Target, the cyanophage baseplate Pam3 plug gp18 domain-containing protein from Bacillota: MVNKINLTSIIDQTFSMTISWEDKNRSFTIHQSWNEEAEYWTIDLYDGNYRPLIMGIPLLCGHDLLEQYQYMQIGSLYIVNTGDSSIEQPSLMDIGNFELLWVTE

Starting binder, a nanobody: QVQLVESGGGLVQAGGSLRLSCAASRRGDIILVMAWFRQAPGKEREFVAKIRWSDGDTTYGDSVKGRFTISRDNAEYLVYLQMDSLKPEDTAVYYCAAKAIRPGGPVGNPYAYWGQGTQVTVSS

Modelled complex:
Amino acid sequence: MVNKINLTSIIDQTFSMTISWEDKNRSFTIHQSWNEEAEYWTIDLYDGNYRPLIMGIPLLCGHDLLEQYQYMQIGSLYIVNTGDSSIEQPSLMDIGNFELLWVTE
Amino acid sequence: QVQLVESGGGLVQAGGSLRLSCAASRRGDIILVMAWFRQAPGKEREFVAKIRWSDGDTTYGDSVKGRFTISRDNAEYLVYLQMDSLKPEDTAVYYCAAKAIRPGGPVGNPYAYWGQGTQVTVSS
């Protein structure tokens, strides 16, 4: 199951989404922010009750962003350039060329 | 992994039309984007068109806008390039390419999968 997370160019935004996992809808809250010092986007992942699950995930291409968290069995997360730019990593101005995809069973 | 097979190339007169096809076979990989590139002798490879698999959004290179149309059969993982009003400068080898995620494997941004190419020749 592939769930697209709709990112925005807003520096600091919190939003909720529902994903389908094992034939059940699960609700999550996501805080998207720009790390000015490190110059990349991050997300914080919360459950449906706004309890922290994973904090400070860097949105960097090249690997499963949940690789170190596979023991939690919440799926895999990828950010990839599917847009019009040749930029290899998401930047402040270029986040719109990337799709954030949450892959669940 | 993704395997891509192009077909439909050939010789056509200027002003004519040609339709290319690309069949993608996958073994659990998630297709993100499918695209057409072309390369004429002595020139760098040129982006022609792409289609984003999540929503079907299409993008075209400036040299082909209004003349070429990319389309897909979403369920069969087939991509088409309809080429109308062909010009001699469209002569090239046309390549199908894909961006895909391999679950459990490395994930890159570049077009990692390429077909063998199909020759299109437009005579004047």

The site combines target strand residues, including Val2, Lys4, Tyr78 to Asn81, Glu99, Leu101 and Val103, with loops at Cys61 to His63 and Thr82 to Glu88. The nanobody starts with CDR1 on a largely nonpolar patch, CDR2 near the charged Lys4, Asp84 and Glu99, and CDR3 along Gly62, Tyr78 and Asn81.

All structures and binding outcomes here are computed, with no experimental measurement behind them. Numbering runs sequentially along each chain rather than following an antibody scheme. Every swap is in the binder, and each variant is compared with the working design, the best so far.

What happens with isoleucine in place of Leu32, alanine in place of Ser54, leucine in place of Thr59 and aspartate in place of Pro106?

The variant is predicted to bind worse, and its position on the target becomes uncertain. In the working design, CDR2's Ser54 and Thr59 hydrogen-bond to the target's Glu99 and Asp84. Alanine and leucine lack the necessary hydroxyl, which may explain part of the loss.

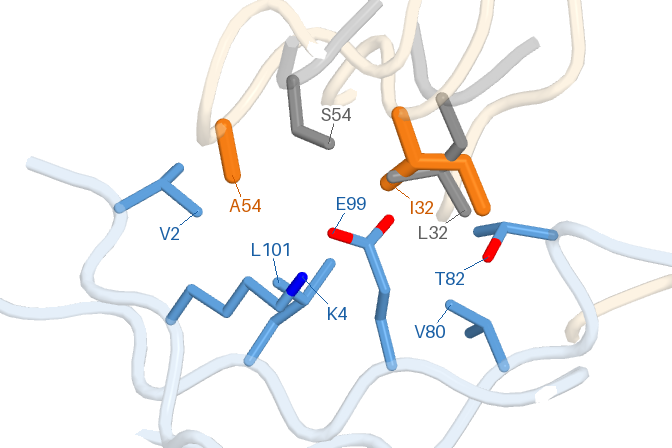
Isoleucine in place of Leu32 and alanine in place of Ser54 near target Val80, Thr82 and Glu99, with old side chains gray, new ones orange and target residues blue. The close-ups each come from a single predicted structure, whose polar contacts are dashed; the description keeps to bonds found in a majority of the models.

How about glutamine in place of Leu32, tyrosine in place of Val33 and tyrosine in place of Lys50?

The predicted effect is strongly negative, leaving no reliable binding arrangement. All three original residues meet the target's Thr82, and Lys50 also forms a salt bridge with its Asp84. Two aromatic rings may crowd this spot, while glutamine makes a greasy contact polar.

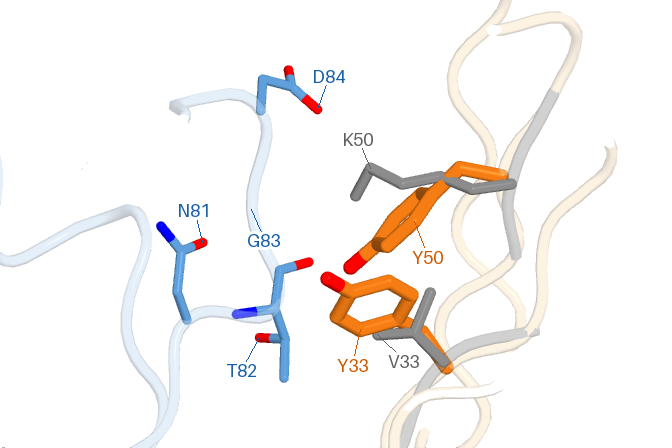
Tyrosines in place of Lys50 and Val33, laid onto the earlier pose beside target Asn81 to Asp84.

What comes of methionine in place of Ile30, glutamate in place of Ser54, tyrosine in place of Thr59 and glutamate in place of Pro106?

This is a poorer predicted binder, with no dependable placement. Ile30 had rested against the target's Val2 and Val103, and Ser54 had bonded to its Glu99. Glutamate at 54 could repel that acid, though any of the swaps may contribute.

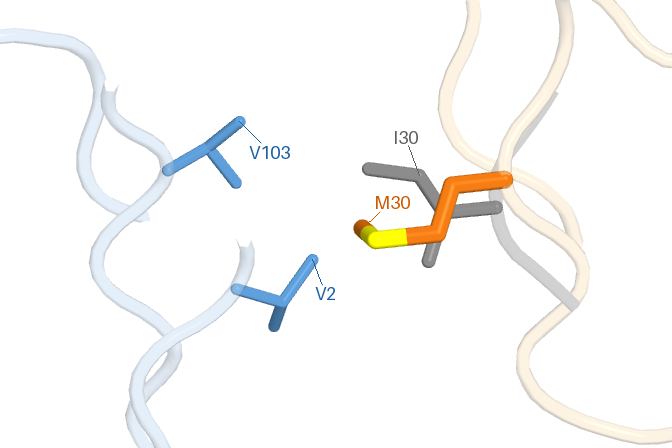
Methionine in place of Ile30 near target Val2 and Val103.

What about tyrosine in place of Asp29, asparagine in place of Arg102, tyrosine in place of Gly108 and aspartate in place of Asn109?

The set is predicted to be roughly neutral and is not kept. Binder positions 29 and 108 stay clear of the target, and Asn102 only grazes its Tyr78. Asp109 retains a hydrogen bond to the target's Asn81 backbone but loses Cys61 and Glu88. A new bond from the binder's Gly104 backbone to Tyr78 may compensate.

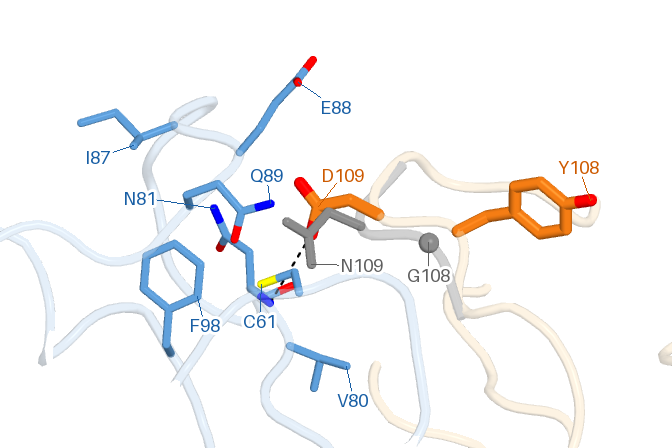
Aspartate in place of Asn109 and tyrosine in place of Gly108 near target Cys61, Asn81 and Glu88.

What follows from phenylalanine in place of Lys99, arginine in place of Gly105, isoleucine in place of Val107 and glutamate in place of Asn109?

The calculation disfavors these CDR3 swaps. Phe99 and Ile107 gain nonpolar contact with the target's Val80, but the hydrogen bonds from binder positions 99 and 109 to its Asn81 backbone disappear, and Glu109 has no lasting contact. The added packing apparently cannot replace those polar anchors.

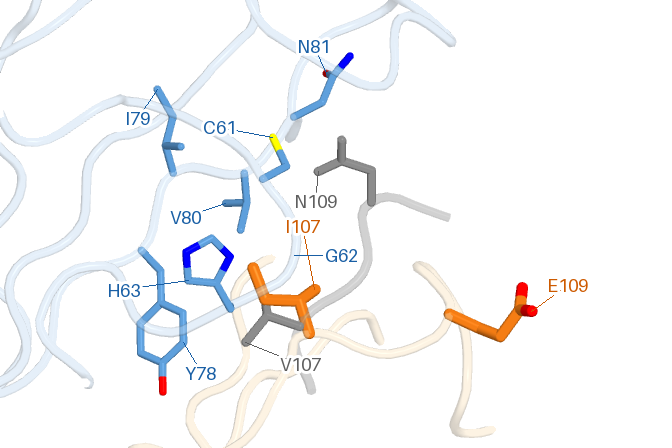
Isoleucine in place of Val107 and glutamate in place of Asn109 near target Gly62, Tyr78, Val80 and Asn81.

How does the binder fare with glycine in place of Ser54 and alanine in place of Ile101?

It is predicted to bind much worse and cannot be placed with confidence. Glycine removes the hydroxyl that bonded to the target's Glu99, and alanine removes most of the side chain that lay against its Tyr78. Either loss could matter.

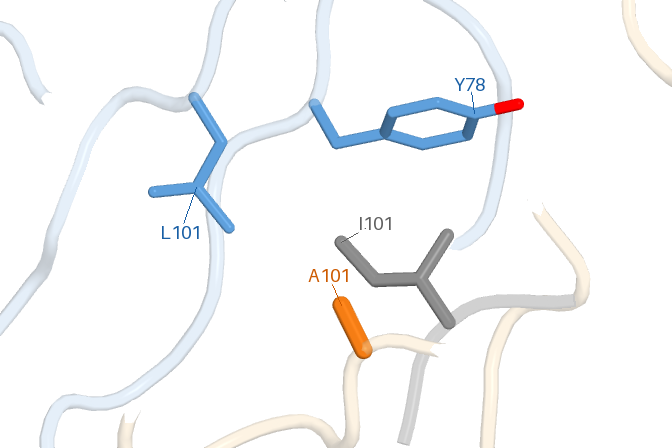
Alanine in place of Ile101 near target Tyr78 and Leu101.

What if there is isoleucine in place of Lys50, tyrosine in place of Ile101 and lysine in place of Asn109?

The combination is predicted to be highly deleterious, and the binding geometry is unresolved. The original residues engaged the target's Asp84, Tyr78 and Asn81, respectively. Changing charge or shape at all three spots leaves no single identifiable cause.

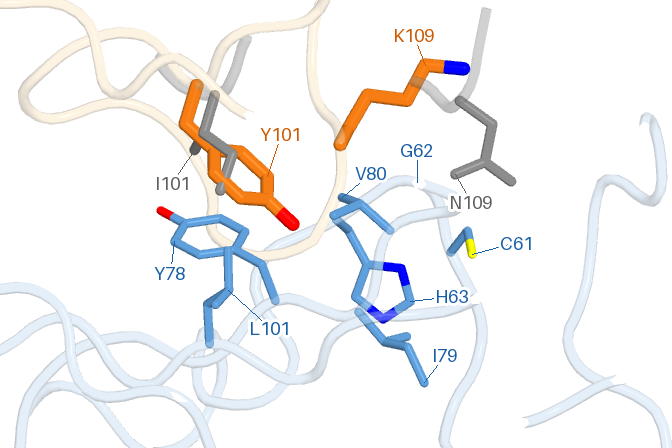
Lysine in place of Asn109 and tyrosine in place of Ile101, laid onto the earlier pose near target Cys61, Tyr78 and Val80.

What results from valine in place of Leu32, leucine in place of Lys50, tyrosine in place of Pro106 and glutamine in place of Pro110?

The predicted effect is strongly positive, and all four swaps enter the working design. Val32 keeps the target's Thr82 and trades its Val80 for Leu101. Leu50 gives up lysine's hydrogen bonds and salt bridge, while Tyr106 and Gln110 only skim the surface.

Elsewhere, the binder's Asp55 gains a salt bridge to target Lys4, and its Ile101 reaches target Val80. The nanobody may be seating itself better overall, but no single swap can be credited.

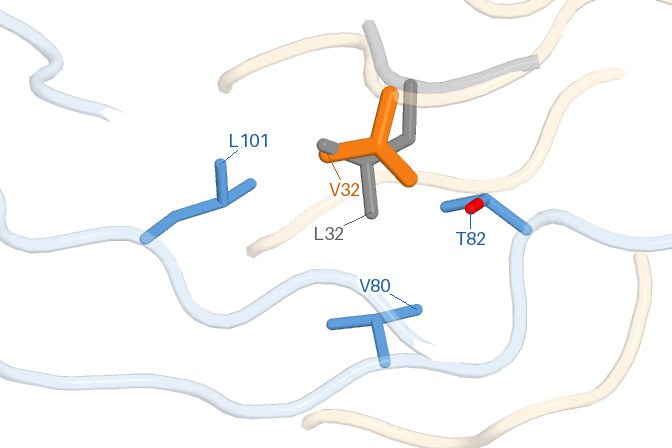
Valine in place of Leu32 near target Val80, Thr82 and Leu101.

What is the effect of threonine in place of Val33, serine in place of Arg52, arginine in place of Thr59 and serine in place of Val107?

The variant is predicted to bind worse. Ser52 hydrogen-bonds to the target's Glu99 but lacks arginine's salt bridge there and its contact with Thr82, a residue Thr33 now only brushes. Arg59 leaves target Asp84 for Gly96 and Asn97, and Ser107 bonds to the Gly62 backbone. The new hydrogen bonds seem not to repay the lost packing and charge pairing.

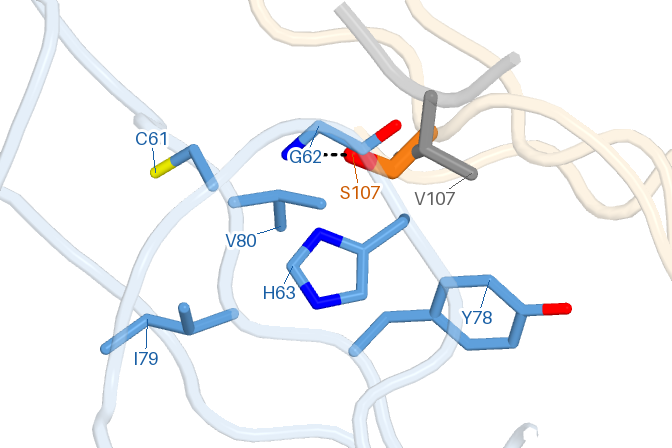
Serine in place of Val107 near target Gly62 and Tyr78.

How about asparagine in place of Ser54 and arginine in place of Ile101?

This is a far poorer predicted binder, without a trustworthy docked position. Arginine brings charge to where isoleucine covered the target's Tyr78 and Val80, a plausible penalty. Asparagine may also be too long to reproduce serine's bond to target Glu99.

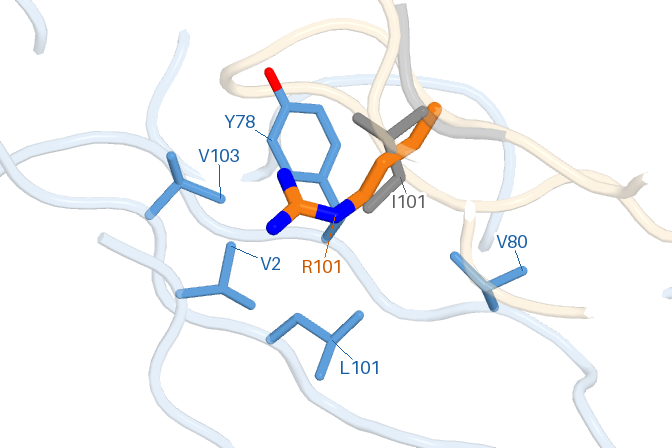
Arginine in place of Ile101, laid onto the earlier pose near target Tyr78, Val80 and Leu101.

What happens with isoleucine in place of Val32, asparagine in place of Arg52, aspartate in place of Thr59 and leucine in place of Lys99?

The calculation strongly disfavors the set and finds no convincing arrangement. The side chains that paired with the target's Glu99 and bonded to its Asn81 backbone are gone, and an acid replaces the threonine beside its Asp84. A more negative binder probably suits this acidic stretch poorly.

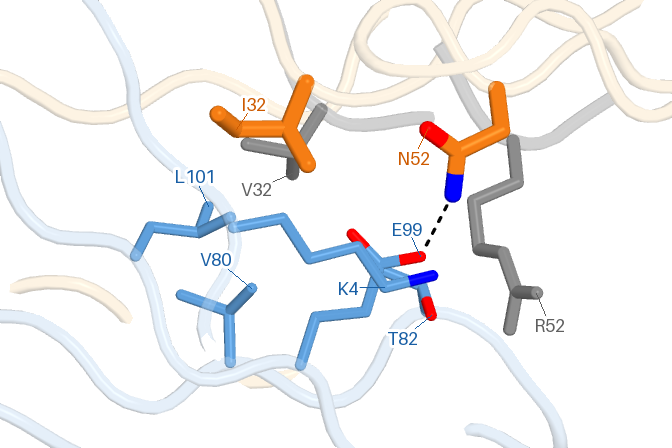
Asparagine in place of Arg52 and isoleucine in place of Val32 near target Thr82, Glu99 and Leu101.

What about tyrosine in place of Ile30, leucine in place of Ile101 and aspartate in place of Pro103?

The predicted effect is negative. Tyr30 keeps the target's Val2 but loses its Val103, the binder's Leu101 keeps Tyr78 but loses Val80, and Asp103 sheds proline's faint touch on Tyr78. Thinner coverage of this nonpolar patch is a likely cause, suggesting that shape matters even between leucine and isoleucine.

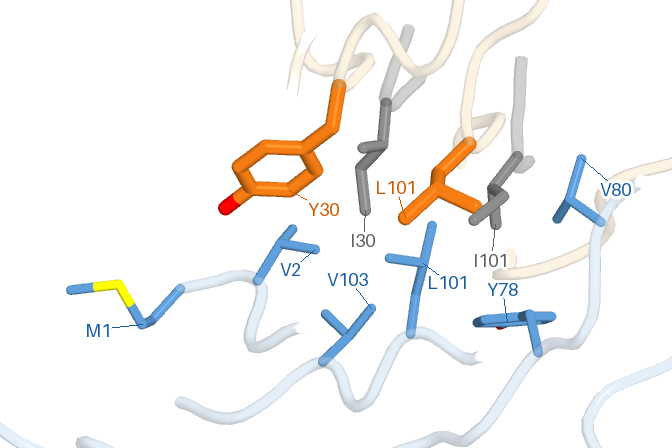
Leucine in place of Ile101 and tyrosine in place of Ile30 near target Val2, Tyr78, Val80 and Val103.

What comes of glutamine in place of Val32 and aspartate in place of Asn109?

Predicted binding is much worse, and the placement is unreliable. Glutamine puts a polar group where valine met the target's Leu101, and aspartate cannot donate side-chain hydrogen bonds to target backbone as asparagine can. Asp109 appeared earlier in a neutral variant, so suspicion leans toward Gln32, though the background differs.

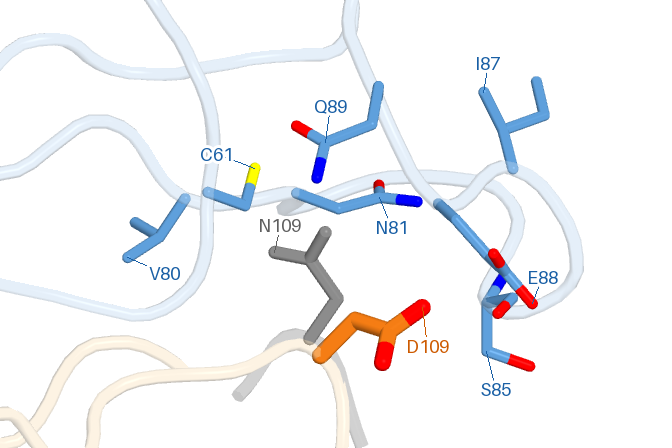
Aspartate in place of Asn109 near target Cys61, Asn81 and Glu88.

What follows from serine in place of Val33, serine in place of Arg52 and aspartate in place of Ser54?

These swaps are predicted to be severely deleterious, with no well-defined complex. The serines offer less surface to the target's Thr82. Beside its Glu99, a positive partner vanishes and a negative charge arrives, which probably turns attraction into repulsion.

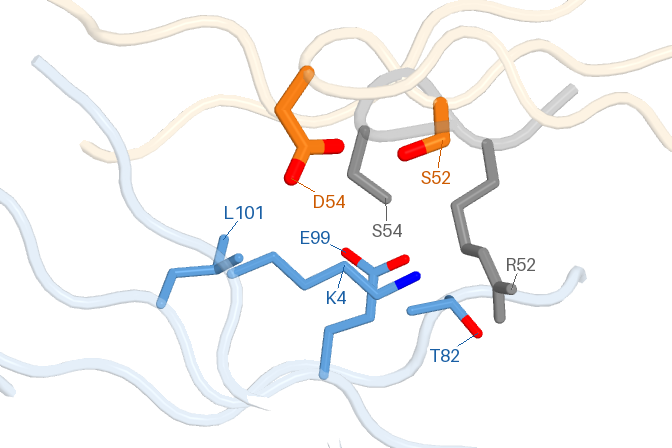
Serine in place of Arg52 and aspartate in place of Ser54 near target Lys4, Thr82 and Glu99.

How does the binder fare with isoleucine in place of Val32, glutamine in place of Arg52, tryptophan in place of Pro103 and asparagine in place of Tyr106?

It is predicted to bind far worse. Gln52 hydrogen-bonds to the target's Thr82 but loses its Glu99, Ile32 shifts from Thr82 to Val80, and Trp103 finds no stable partner. Asn106 settles against target Gly62, while the binder's Ile101 slips off Val80. The missing salt bridge may contribute, but these contacts do not fully explain so large a drop.

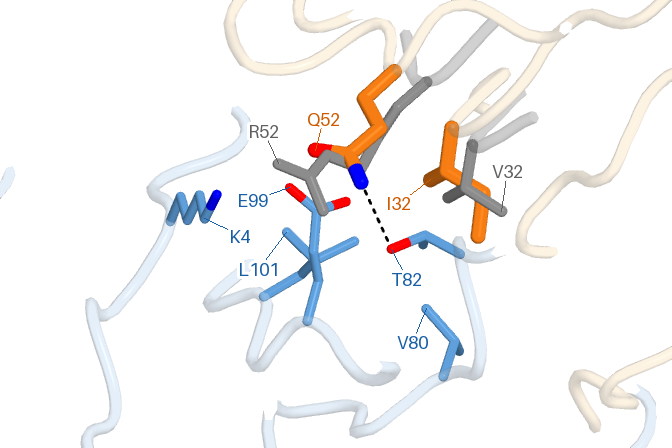
Glutamine in place of Arg52 and isoleucine in place of Val32 near target Val80, Thr82 and Glu99.

What results from proline in place of Tyr106 and tyrosine in place of Val107?

This is a better predicted binder, and both swaps are carried forward. Valine had touched the target's Gly62 and Tyr78. Tyr107 spreads across Cys61 to His63 and Tyr78 to Val80, hydrogen-bonding to the backbones of Gly62 and Ile79, while the restored Pro106 leans on His63. A ring tipped with a hydroxyl seems well suited to this mix of nonpolar surface and available backbone, although the proline may share the credit.

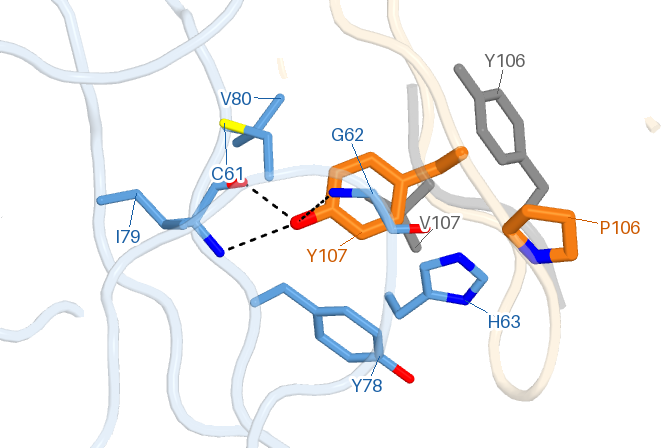
Tyrosine in place of Val107 and proline in place of Tyr106 near target Gly62, His63, Tyr78 and Ile79.

What is the effect of leucine in place of Ile30, serine in place of Asp57 and glutamine in place of Thr59?

The calculation favors this variant, which becomes the working design. Leu30 contacts the target's Val2 instead of its Val103, and position 57 remains off the interface. Gln59 keeps threonine's contact with target Asp84 and, perhaps through its longer reach, adds a hydrogen bond to that backbone. The binder's Arg52 also gains hydrogen bonds to target Thr82 and no longer sits near the like-charged Lys4, so a better-seated CDR2 may explain the gain.

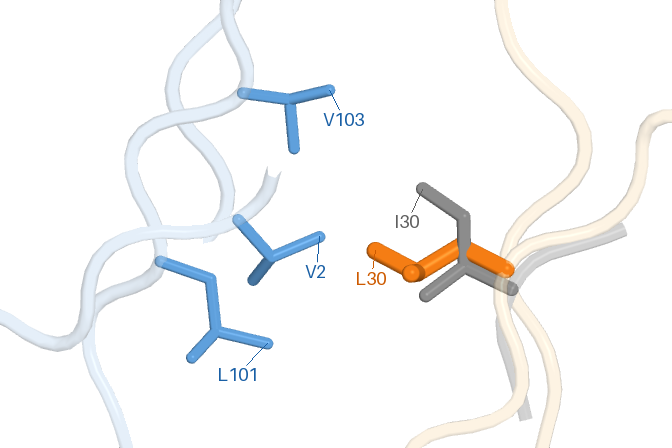
Leucine in place of Ile30 near target Val2, Leu101 and Val103.

What happens with isoleucine in place of Leu50, leucine in place of Pro103, arginine in place of Gly104 and tryptophan in place of Tyr107?

The predicted effect is strongly negative. Trp107 keeps the backbone-to-backbone bond with the target's Gly62 but loses His63, Ile79 and tyrosine's other hydrogen bonds, plausibly because it is bulkier and has no hydroxyl. Ile50 moves from target Asp84 to Gly83, and the binder's Gln59 loses its backbone bond. Leu103 gains contact with target Tyr78, while Arg104 engages nothing.

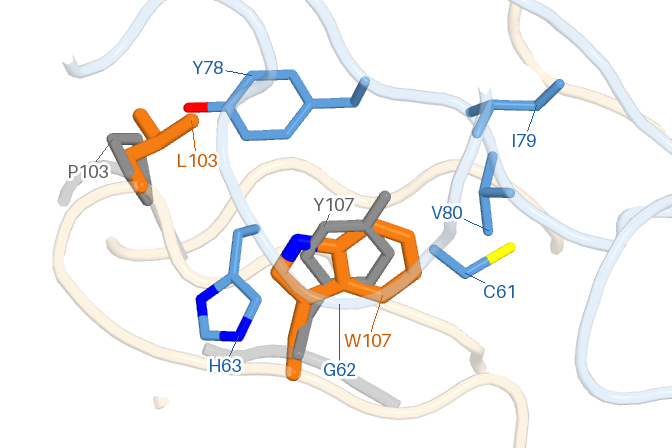
Tryptophan in place of Tyr107 and leucine in place of Pro103 near target Gly62, His63, Tyr78 and Ile79.

The best design overall carries Leu30, Val32, Leu50, Ser57, Gln59, Tyr107 and Gln110. It is predicted to bind far better than the start, with a confidently modelled interface.

Its sequence: QVQLVESGGGLVQAGGSLRLSCAASRRGDLIVVMAWFRQAPGKEREFVALIRWSDGSTQYGDSVKGRFTISRDNAEYLVYLQMDSLKPEDTAVYYCAAKAIRPGGPYGNQYAYWGQGTQVTVSS

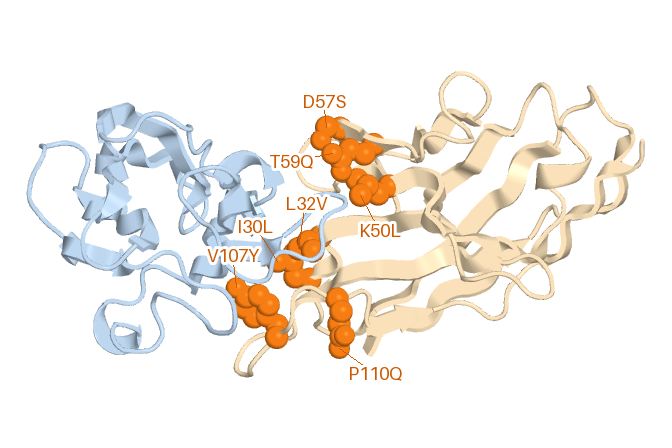
The whole final complex, with the target pale blue, the binder pale orange and side chains that differ from the start as orange spheres.

What, then, does this target want from a binder?

Because the swaps came in groups, each preference is an inference. In CDR3, the predictions favor tyrosine at 107 to span the target's Gly62 loop and Tyr78 strand, isoleucine at 101 over Tyr78 and Val80, and Lys99 and Asn109 as hydrogen-bond donors to the Asn81 backbone. In CDR1, they favor aliphatic side chains at 30, 32 and 33 against the target's Val2, Val80, Leu101 and Thr82. In CDR2, they favor Arg52 and a small hydroxyl at 54 beside target Glu99, Asp55 opposite Lys4, and Leu50 and Gln59 at Asp84, which the framework's Phe47 also touches.

The predictions disfavor variants with an acid at binder position 54 or 59, glutamine at 32, or replacements for Arg52 or Ile101. Even close substitutes, such as isoleucine at 50 or tryptophan at 107, appear only in poorer predicted binders.